A binder for this site had to fit threonine-rich β-strands, a short loop and a neighbouring helical stretch, a surface that mixes hydroxyl and backbone groups with arginines and nonpolar patches. Burying polar groups costs them their bonds to water, so the problem was to supply new partners while also matching shape. The target was a DRBM domain-containing protein from Amanita muscaria, possibly a single domain of it, and the binder was a 125-residue nanobody. Nothing was measured: all structures and effects come from computational prediction.

Target sequence: MSTVGQPPISTAAPKVLLNNRCKGRANIEYETSKRGLDHQPTYTCAVQINGTTWGTGSGASKKDAENAAAAAAVKHGDERGAFNAF

Starting nanobody: QVQLVESGGGVVQPGRSLRLSCAASGSTSSIEAMGWYRQAPGKQRELVASINTKTGYTNYADSVKGRFTISRDNSKNTMYLQMNSLKPEDTAVYYCYATLVVRGYDGVLSIPDYWGQGTQVTVSS

Structure prediction before any mutation:
């Protein structure tokens, strides 16, 4: 287990955070695919907001990849002030 | 690679209009979204407007809704921002941007961004 500790609740629930940033008014879709060796697969995900790709991520499970993509999308929108349009 | 060139900036009085243009060249078929950001001195860059190139879906910052209109002319690979009822707080450098979706040989998607060099808009009384 990491000695950094568990992230704050906002990073532990990045799909919820992304939806909140969009004020519940956006169509958010996750596209996830599986890659890698059979015994240690890697999942990758792209998240689309109203049909536009805002983030990508990967992880050891579908859920981890989707969470990573959502976190990347939140970071993208926050760094650029893009959520001011929701 | 995509190159973006903005034009149409200038100095205008409050209440007047300007039209910005952004011409895209290069590998433009992979562009998923285009739009405008702006940055005033000492402030963070913020979204002004965006348009999805496949669906035509548009987004606007709340501060410009009803005053600014983004549009695109596919035949010219050119995007426009019509800016009406300009206010001093609209003073900023305006940047055109484009986001591509690129699939690598390994099948992994990436979303590279490309930016213009910016055009100054100054609204002063």
């Amino acid at each position: 287990m990491s000695t950094v500790g568990q992230p704050p609740i906002s990073t532990a629930a990045p799909k919820v955070l992304l939806n909140n940033r969009c004020k519940g008014r956006a169509n958010i879709e996750y596209e996830t695919s599986k890659r890698g060796l059979d015994h240690q697969p890697t999942y990758t995900c792209a998240v689309q907001i109203n049909g536009t790709t805002w983030g990508t991520g990967s992880g050891a499970s579908k859920k981890d990849a989707e969470n990573a993509a959502a976190a990347a999308a939140v970071k993208h929108g926050d760094e650029r002030g893009a959520f001011n349009a929701f | 690679q995509v190159q973006l060139v903005e034009s149409g900036g200038g100095v205008v009085q409050p209440g007047r209009s300007l039209r910005l243009s952004c011409a895209a060249s290069g590998s433009t078929s992979s562009i998923e979204a285009m739009g405008w950001y702006r940055q005033a001195p000492g402030k963070q860059r913020e979204l002004v407007a965006s348009i999805n190139t496949k669906t035509g879906y548009t987004n606007y910052a709340d501060s410009v809704k009803g005053r600014f209109t983004i549009s695109r002319d596919n035949s010219k690979n050119t995007m426009y921002l019509q800016m009406n009822s300009l206010k001093p707080e609209d003073t900023a450098v305006y940047y055109c941007y484009a986001t591509l979706v690129v699939r690598g040989y390994d099948g992994v998607l990436s979303i590279p961004d490309y930016w213009g060099q910016g055009t100054q808009v100054t609204v002063s009384s």

Residues are numbered sequentially along each chain, not by an antibody scheme. Each variant was built on the best design so far, called the reference, and compared with it.

## Histidine at position 52

After mutation of N to H at position 52, the binder was predicted to hold the target far more loosely than the reference did. In CDR2, N52 had hydrogen-bonded to target T52 and the backbone of target G51. The variant could not be placed reliably on the target. Histidine can also form hydrogen bonds, but its ring probably could not reproduce the geometry of the small amide.

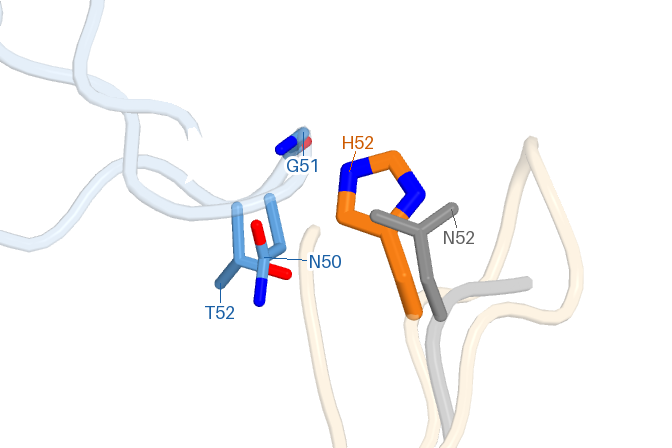
N to H at position 52 near target N50, G51 and T52, with the old side chain gray, the new one orange and target residues blue. In every panel, a dashed line is a polar contact in that particular model; only those that persist from model to model count as bonds in the text.

## Positions 33, 57, 108 and 111

Four mutations, A to D at position 33, Y to L at 57, V to I at 108 and I to T at 111, together severely undermined the predicted interaction. Binder A33 had grazed target T52, Y57 had rested against and hydrogen-bonded to target N50, V108 had lain against target R35, and I111 had covered target T53 and W54. No dependable complex emerged, and no single mutation could be blamed.

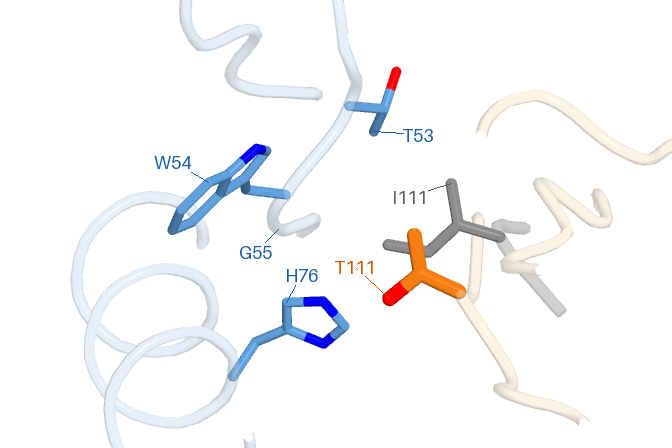
I to T at position 111, with target T53, W54, G55 and H76.

## Lysine at position 106

Modelling suggested that, upon mutation of D to K at position 106, the binder lost much of its affinity. D106, in CDR3, had hydrogen-bonded to target R35 through its backbone, which lysine also possesses, so that contact alone does not explain the result. A positive charge near the arginine may have been repelled, leaving the binding mode uncertain.

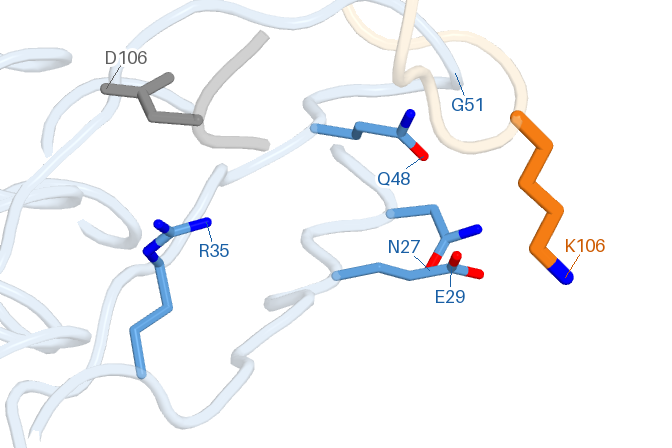
D to K at position 106, laid onto the earlier pose, with target N27, E29, R35, Q48 and G51.

## Glutamine at position 52

In the variant with N to Q at position 52, predicted recognition of the target was far poorer. No clear binding mode replaced the one in which the asparagine had engaged target G51 and T52. Glutamine keeps the amide but adds a methylene group, so reach apparently mattered as well as chemistry.

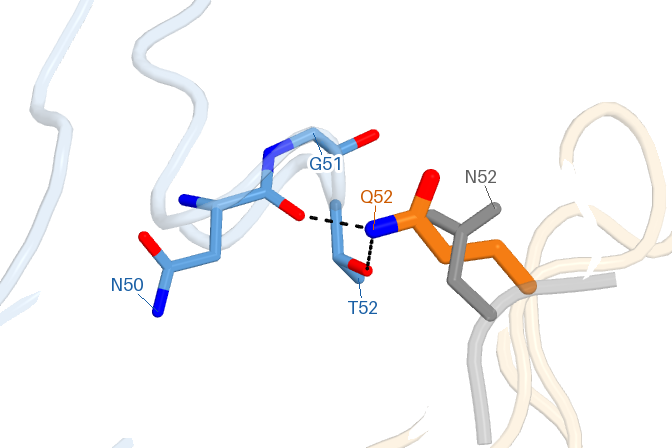
N to Q at position 52, with target N50, G51 and T52.

## Tyrosine at position 52

After mutation of N to Y at position 52, the modelled hold on the target was much looser, and the binder's placement was again unresolved. All three replacements were larger than asparagine, suggesting that the space beside target G51 and T52 required a compact polar group.

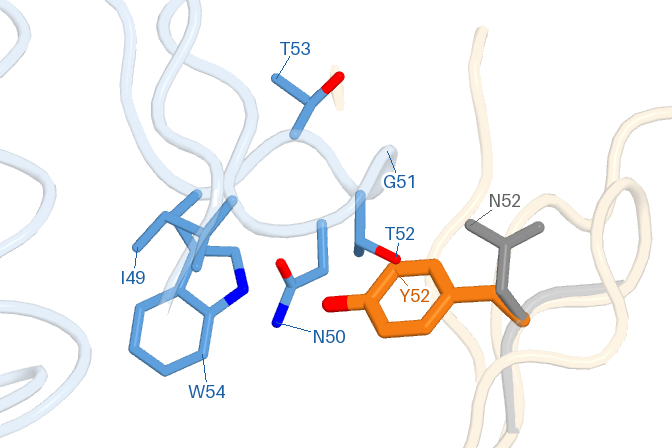
N to Y at position 52, laid onto the earlier pose, with target I49, N50, G51, T52, T53 and W54.

## Glycine at position 111

Mutation of I to G at position 111 badly undermined the computed interaction. Glycine removed the CDR3 side chain that had lain against target T53 and W54, and no credible complex remained. Lost nonpolar contact was the likely cause, perhaps compounded by a more flexible loop.

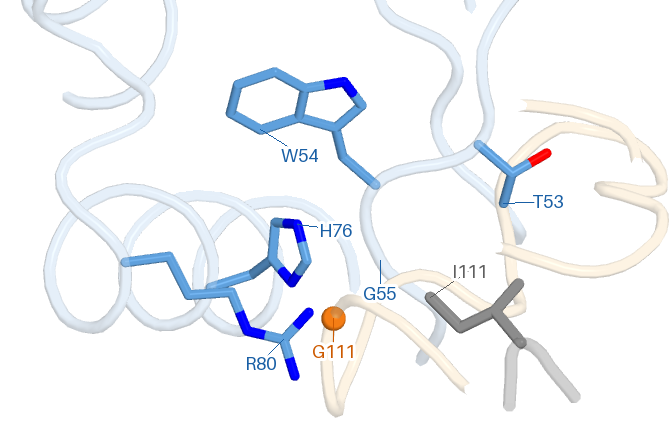
I to G at position 111, laid onto the earlier pose, with target T53, W54, G55, H76 and R80.

## Positions 32 and 107

Modelling suggested that, with E to L at position 32 and G to Y at 107, the binder lost a great deal of affinity. E32, in CDR1, had fitted against target T52 and T53, hydrogen-bonding to the side chain and backbone of the latter, while G107 had just brushed target R35. The variant had no well-defined position on the target. Leucine's side chain cannot make those bonds, and tyrosine may have crowded the arginine, but the effects were not separated.

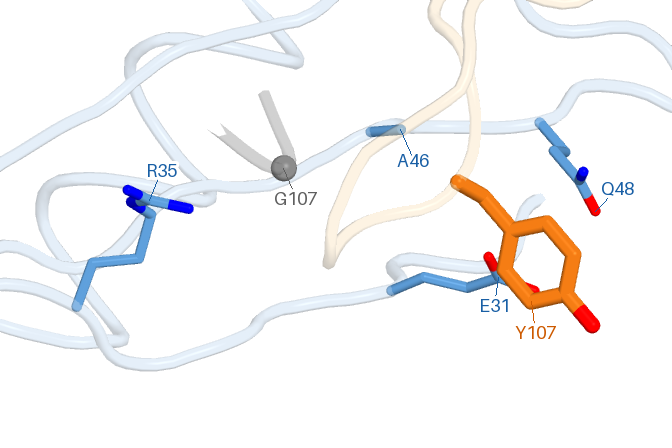
G to Y at position 107, laid onto the earlier pose, with target E31, R35, A46 and Q48.

## Leucine at position 111

In the variant with I to L at position 111, predicted recognition was far poorer, and no trustworthy complex was obtained. Leucine matches isoleucine in size and nonpolar character but branches one carbon farther from the backbone. The fit against target T53 and W54 therefore seemed to depend on shape.

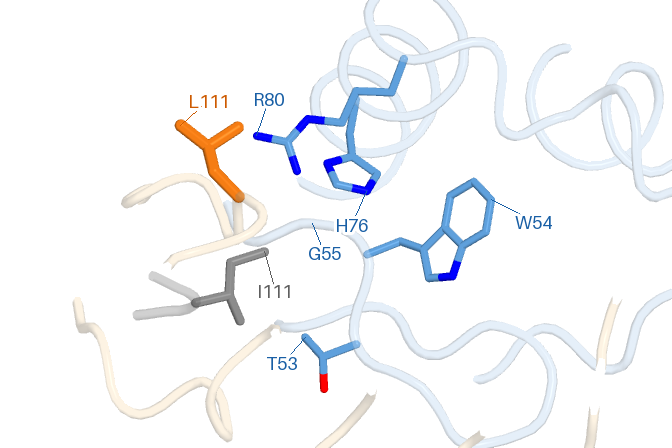
I to L at position 111, laid onto the earlier pose, with target T53, W54, G55, H76 and R80.

## Methionine at position 59

After mutation of N to M at position 59, the binder was predicted to hold the target more tightly, and this variant became the reference. In CDR2, N59 had lain against target A85 alone, whereas methionine also reached W54 and F86. A flexible nonpolar chain plausibly suited this aromatic patch well enough to outweigh the loss of a hydrogen bond between the backbone of binder L47 and target N84.

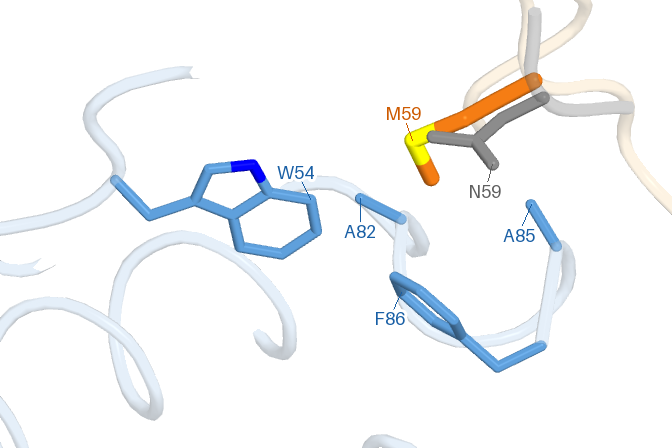
N to M at position 59, with target W54, A82, A85 and F86.

## Positions 108 and 113

Together, V to D at position 108 and D to E at 113 reinforced the predicted interaction, and both were carried forward. In CDR3, V108 had by now only skimmed target R35, but aspartate formed a salt bridge with it and a hydrogen bond to target S58. E113 kept the salt bridge that D113 had made with target R80, and the bond from binder L47 to target N84 returned. Acids complement these arginines, although the gain could not be assigned to either mutation.

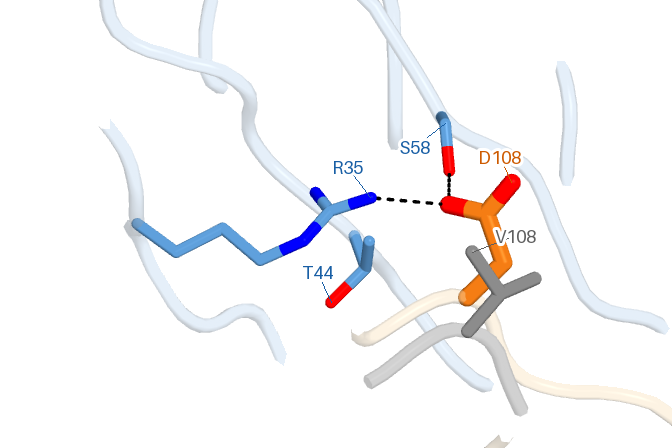
V to D at position 108, with target R35, T44 and S58.

## Serine at position 32

Modelling suggested that, upon mutation of E to S at position 32, affinity fell sharply. The variant could not be positioned with any certainty. Although polar, serine was probably too short to lie along target T52 and T53 and reach the hydrogen-bonding partners that glutamate had used.

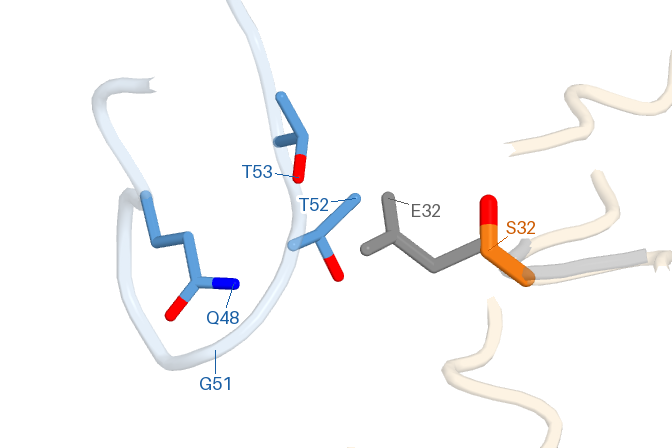
E to S at position 32, laid onto the earlier pose, with target Q48, G51, T52 and T53.

## Positions 31, 32, 110 and 112

In the variant with I to L at position 31, E to Q at 32, S to H at 110 and P to E at 112, predicted recognition was better, and all four entered the reference. Q32 still lay against target T52 and T53 and bonded to the T53 backbone, but lost the bond to its side chain. Residue 110 only grazed target T56 before and after, and residues 31 and 112 made no lasting target contact. These contacts did not explain the gain, but they indicated that position 32 could do without a negative charge.

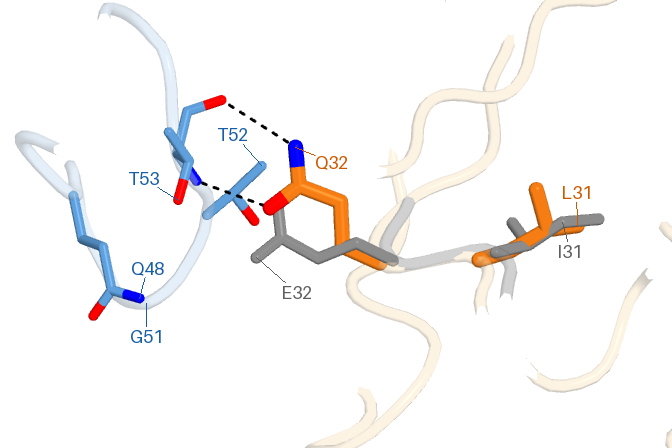
E to Q at position 32 and I to L at 31, with target Q48, G51, T52 and T53.

## Tyrosine at position 110

After mutation of H to Y at position 110, the binder was predicted to hold the target far more loosely. The histidine's faint contact with target T56 hardly accounted for the loss of a defined binding mode. Since serine and histidine had both been accommodated, the larger ring may have crowded the interface or disturbed CDR3.

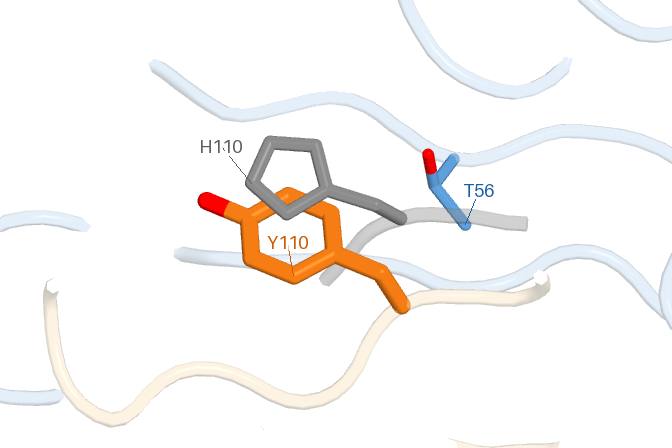
H to Y at position 110, laid onto the earlier pose, with target T56.

## Serine at position 99

Mutation of T to S at position 99 reinforced the computed interaction and was retained. Neither side chain made persistent contact with the target. Elsewhere, binder R45 no longer sat close to the like-charged target R80, and binder I111 lost a contact with target T56. Removing a methyl group at the base of CDR3 may have let the binder settle with less repulsion, though any such effect was indirect.

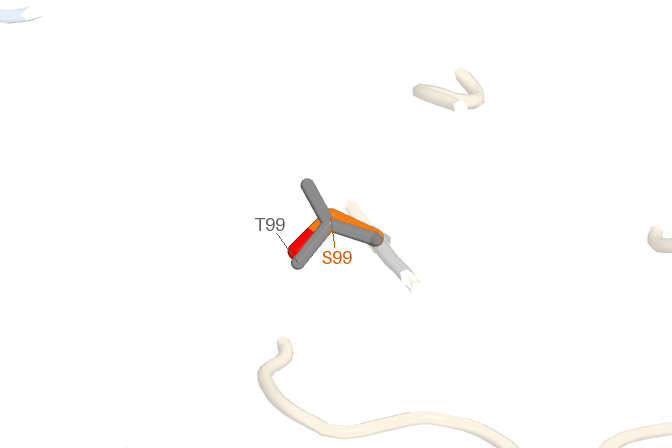
T to S at position 99, with no target residue close enough to be drawn.

## Serine at position 108

Modelling suggested that, upon mutation of D to S at position 108, the binder retained about the same affinity, so the reference kept aspartate. The salt bridge to target R35 and hydrogen bond to target S58 gave way to glancing contacts with R35 and T44. Those bonds evidently added little net benefit, perhaps because they only repaid the cost of shedding water. The earlier gain from mutating positions 108 and 113 thus need not have come from the new salt bridge.

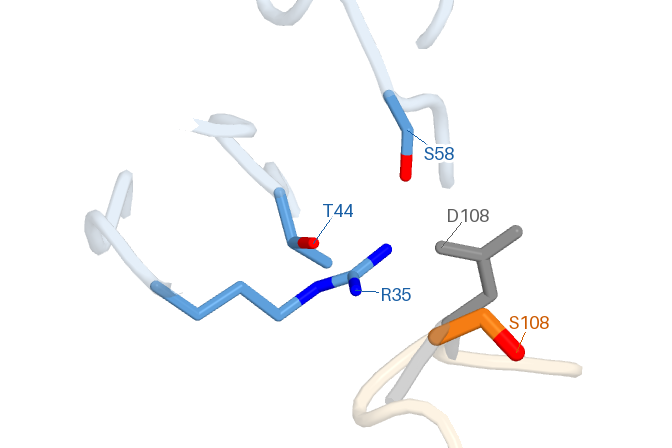
D to S at position 108, with target R35, T44 and S58.

## Serine at position 111

In the variant with I to S at position 111, predicted recognition was much poorer. Isoleucine had spanned target T53, W54 and G55, whereas serine merely brushed T56. Together with the glycine and leucine results, this suggested that the strand needed nonpolar bulk of a particular shape.

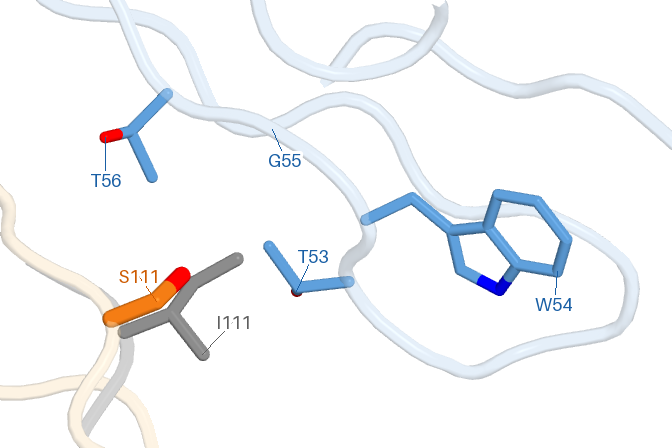
I to S at position 111, with target T53, W54, G55 and T56.

## Aspartate at position 97

After mutation of Y to D at position 97, the modelled hold was about as tight as that of the reference, which stayed unchanged. At the start of CDR3, tyrosine had only skirted target H76, and aspartate made no consistent contact. So marginal a contact was apparently dispensable.

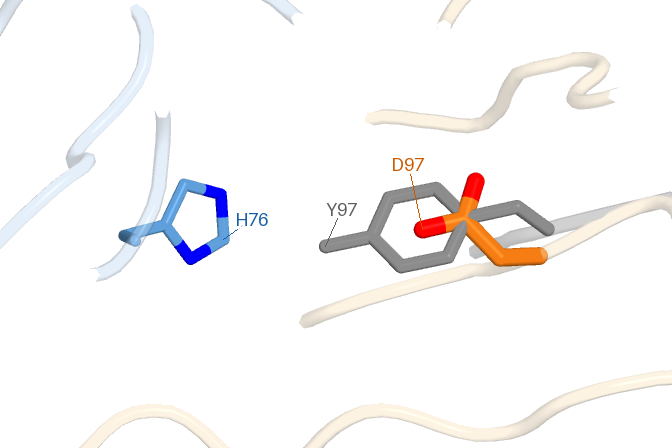
Y to D at position 97, with target H76.

## Leucine at position 103

Mutation of R to L at position 103 left the predicted interaction essentially undisturbed and was not adopted. Neither side chain engaged the target steadily, which probably explains why removing a charge from this part of CDR3 mattered so little.

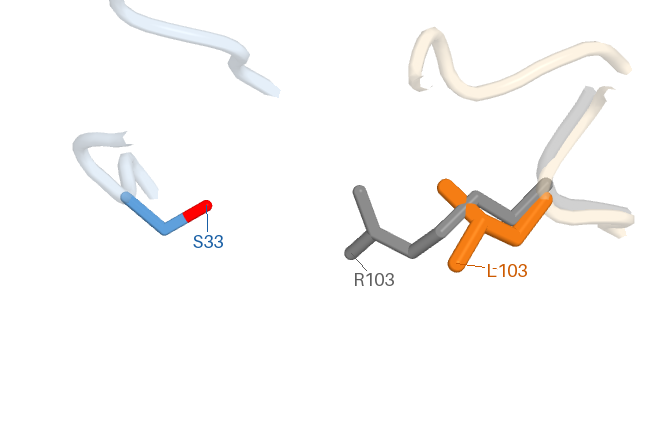
R to L at position 103, with target S33.

## What the target favoured

The best design was the reference established by T to S at position 99. It also carried L31, Q32, M59, D108, H110, E112 and E113, had a confidently modelled interface, and was predicted to bind far better than the starting nanobody.

Final sequence: QVQLVESGGGVVQPGRSLRLSCAASGSTSSLQAMGWYRQAPGKQRELVASINTKTGYTMYADSVKGRFTISRDNSKNTMYLQMNSLKPEDTAVYYCYASLVVRGYDGDLHIEEYWGQGTQVTVSS

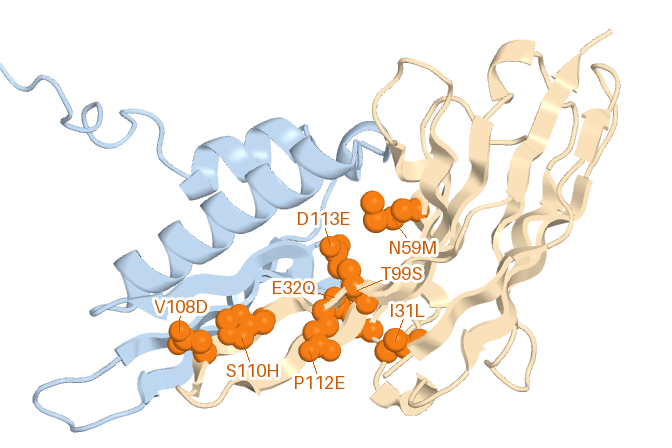
The final complex, with the target pale blue, the binder pale orange and side chains that differ from the start shown as orange spheres.

The predictions favoured a close fit along target residues G51 to G55. On the binder, this meant a compact asparagine at position 52, a long polar side chain such as glutamine or glutamate at 32, and β-branched isoleucine at 111. Methionine at 59 suited the nonpolar patch at target A85 and F86, and serine at 99 helped without a steady contact of its own.

The models also placed acidic residues near the target's arginines, with E113 opposite R80 and D106 beside R35, although serine served about as well as aspartate at 108. Binder framework residues Y37, E46, L47 and D62 engaged the target between R80 and N84, while V101 and L109 lay against its strand threonines, but none of these was tested by mutation. Positions 97 and 103 tolerated the changes tried. The predictions argued against larger residues at 52, serine at 32, lysine at 106, tyrosine at 110, and any of the tested replacements for I111, even one as similar as leucine.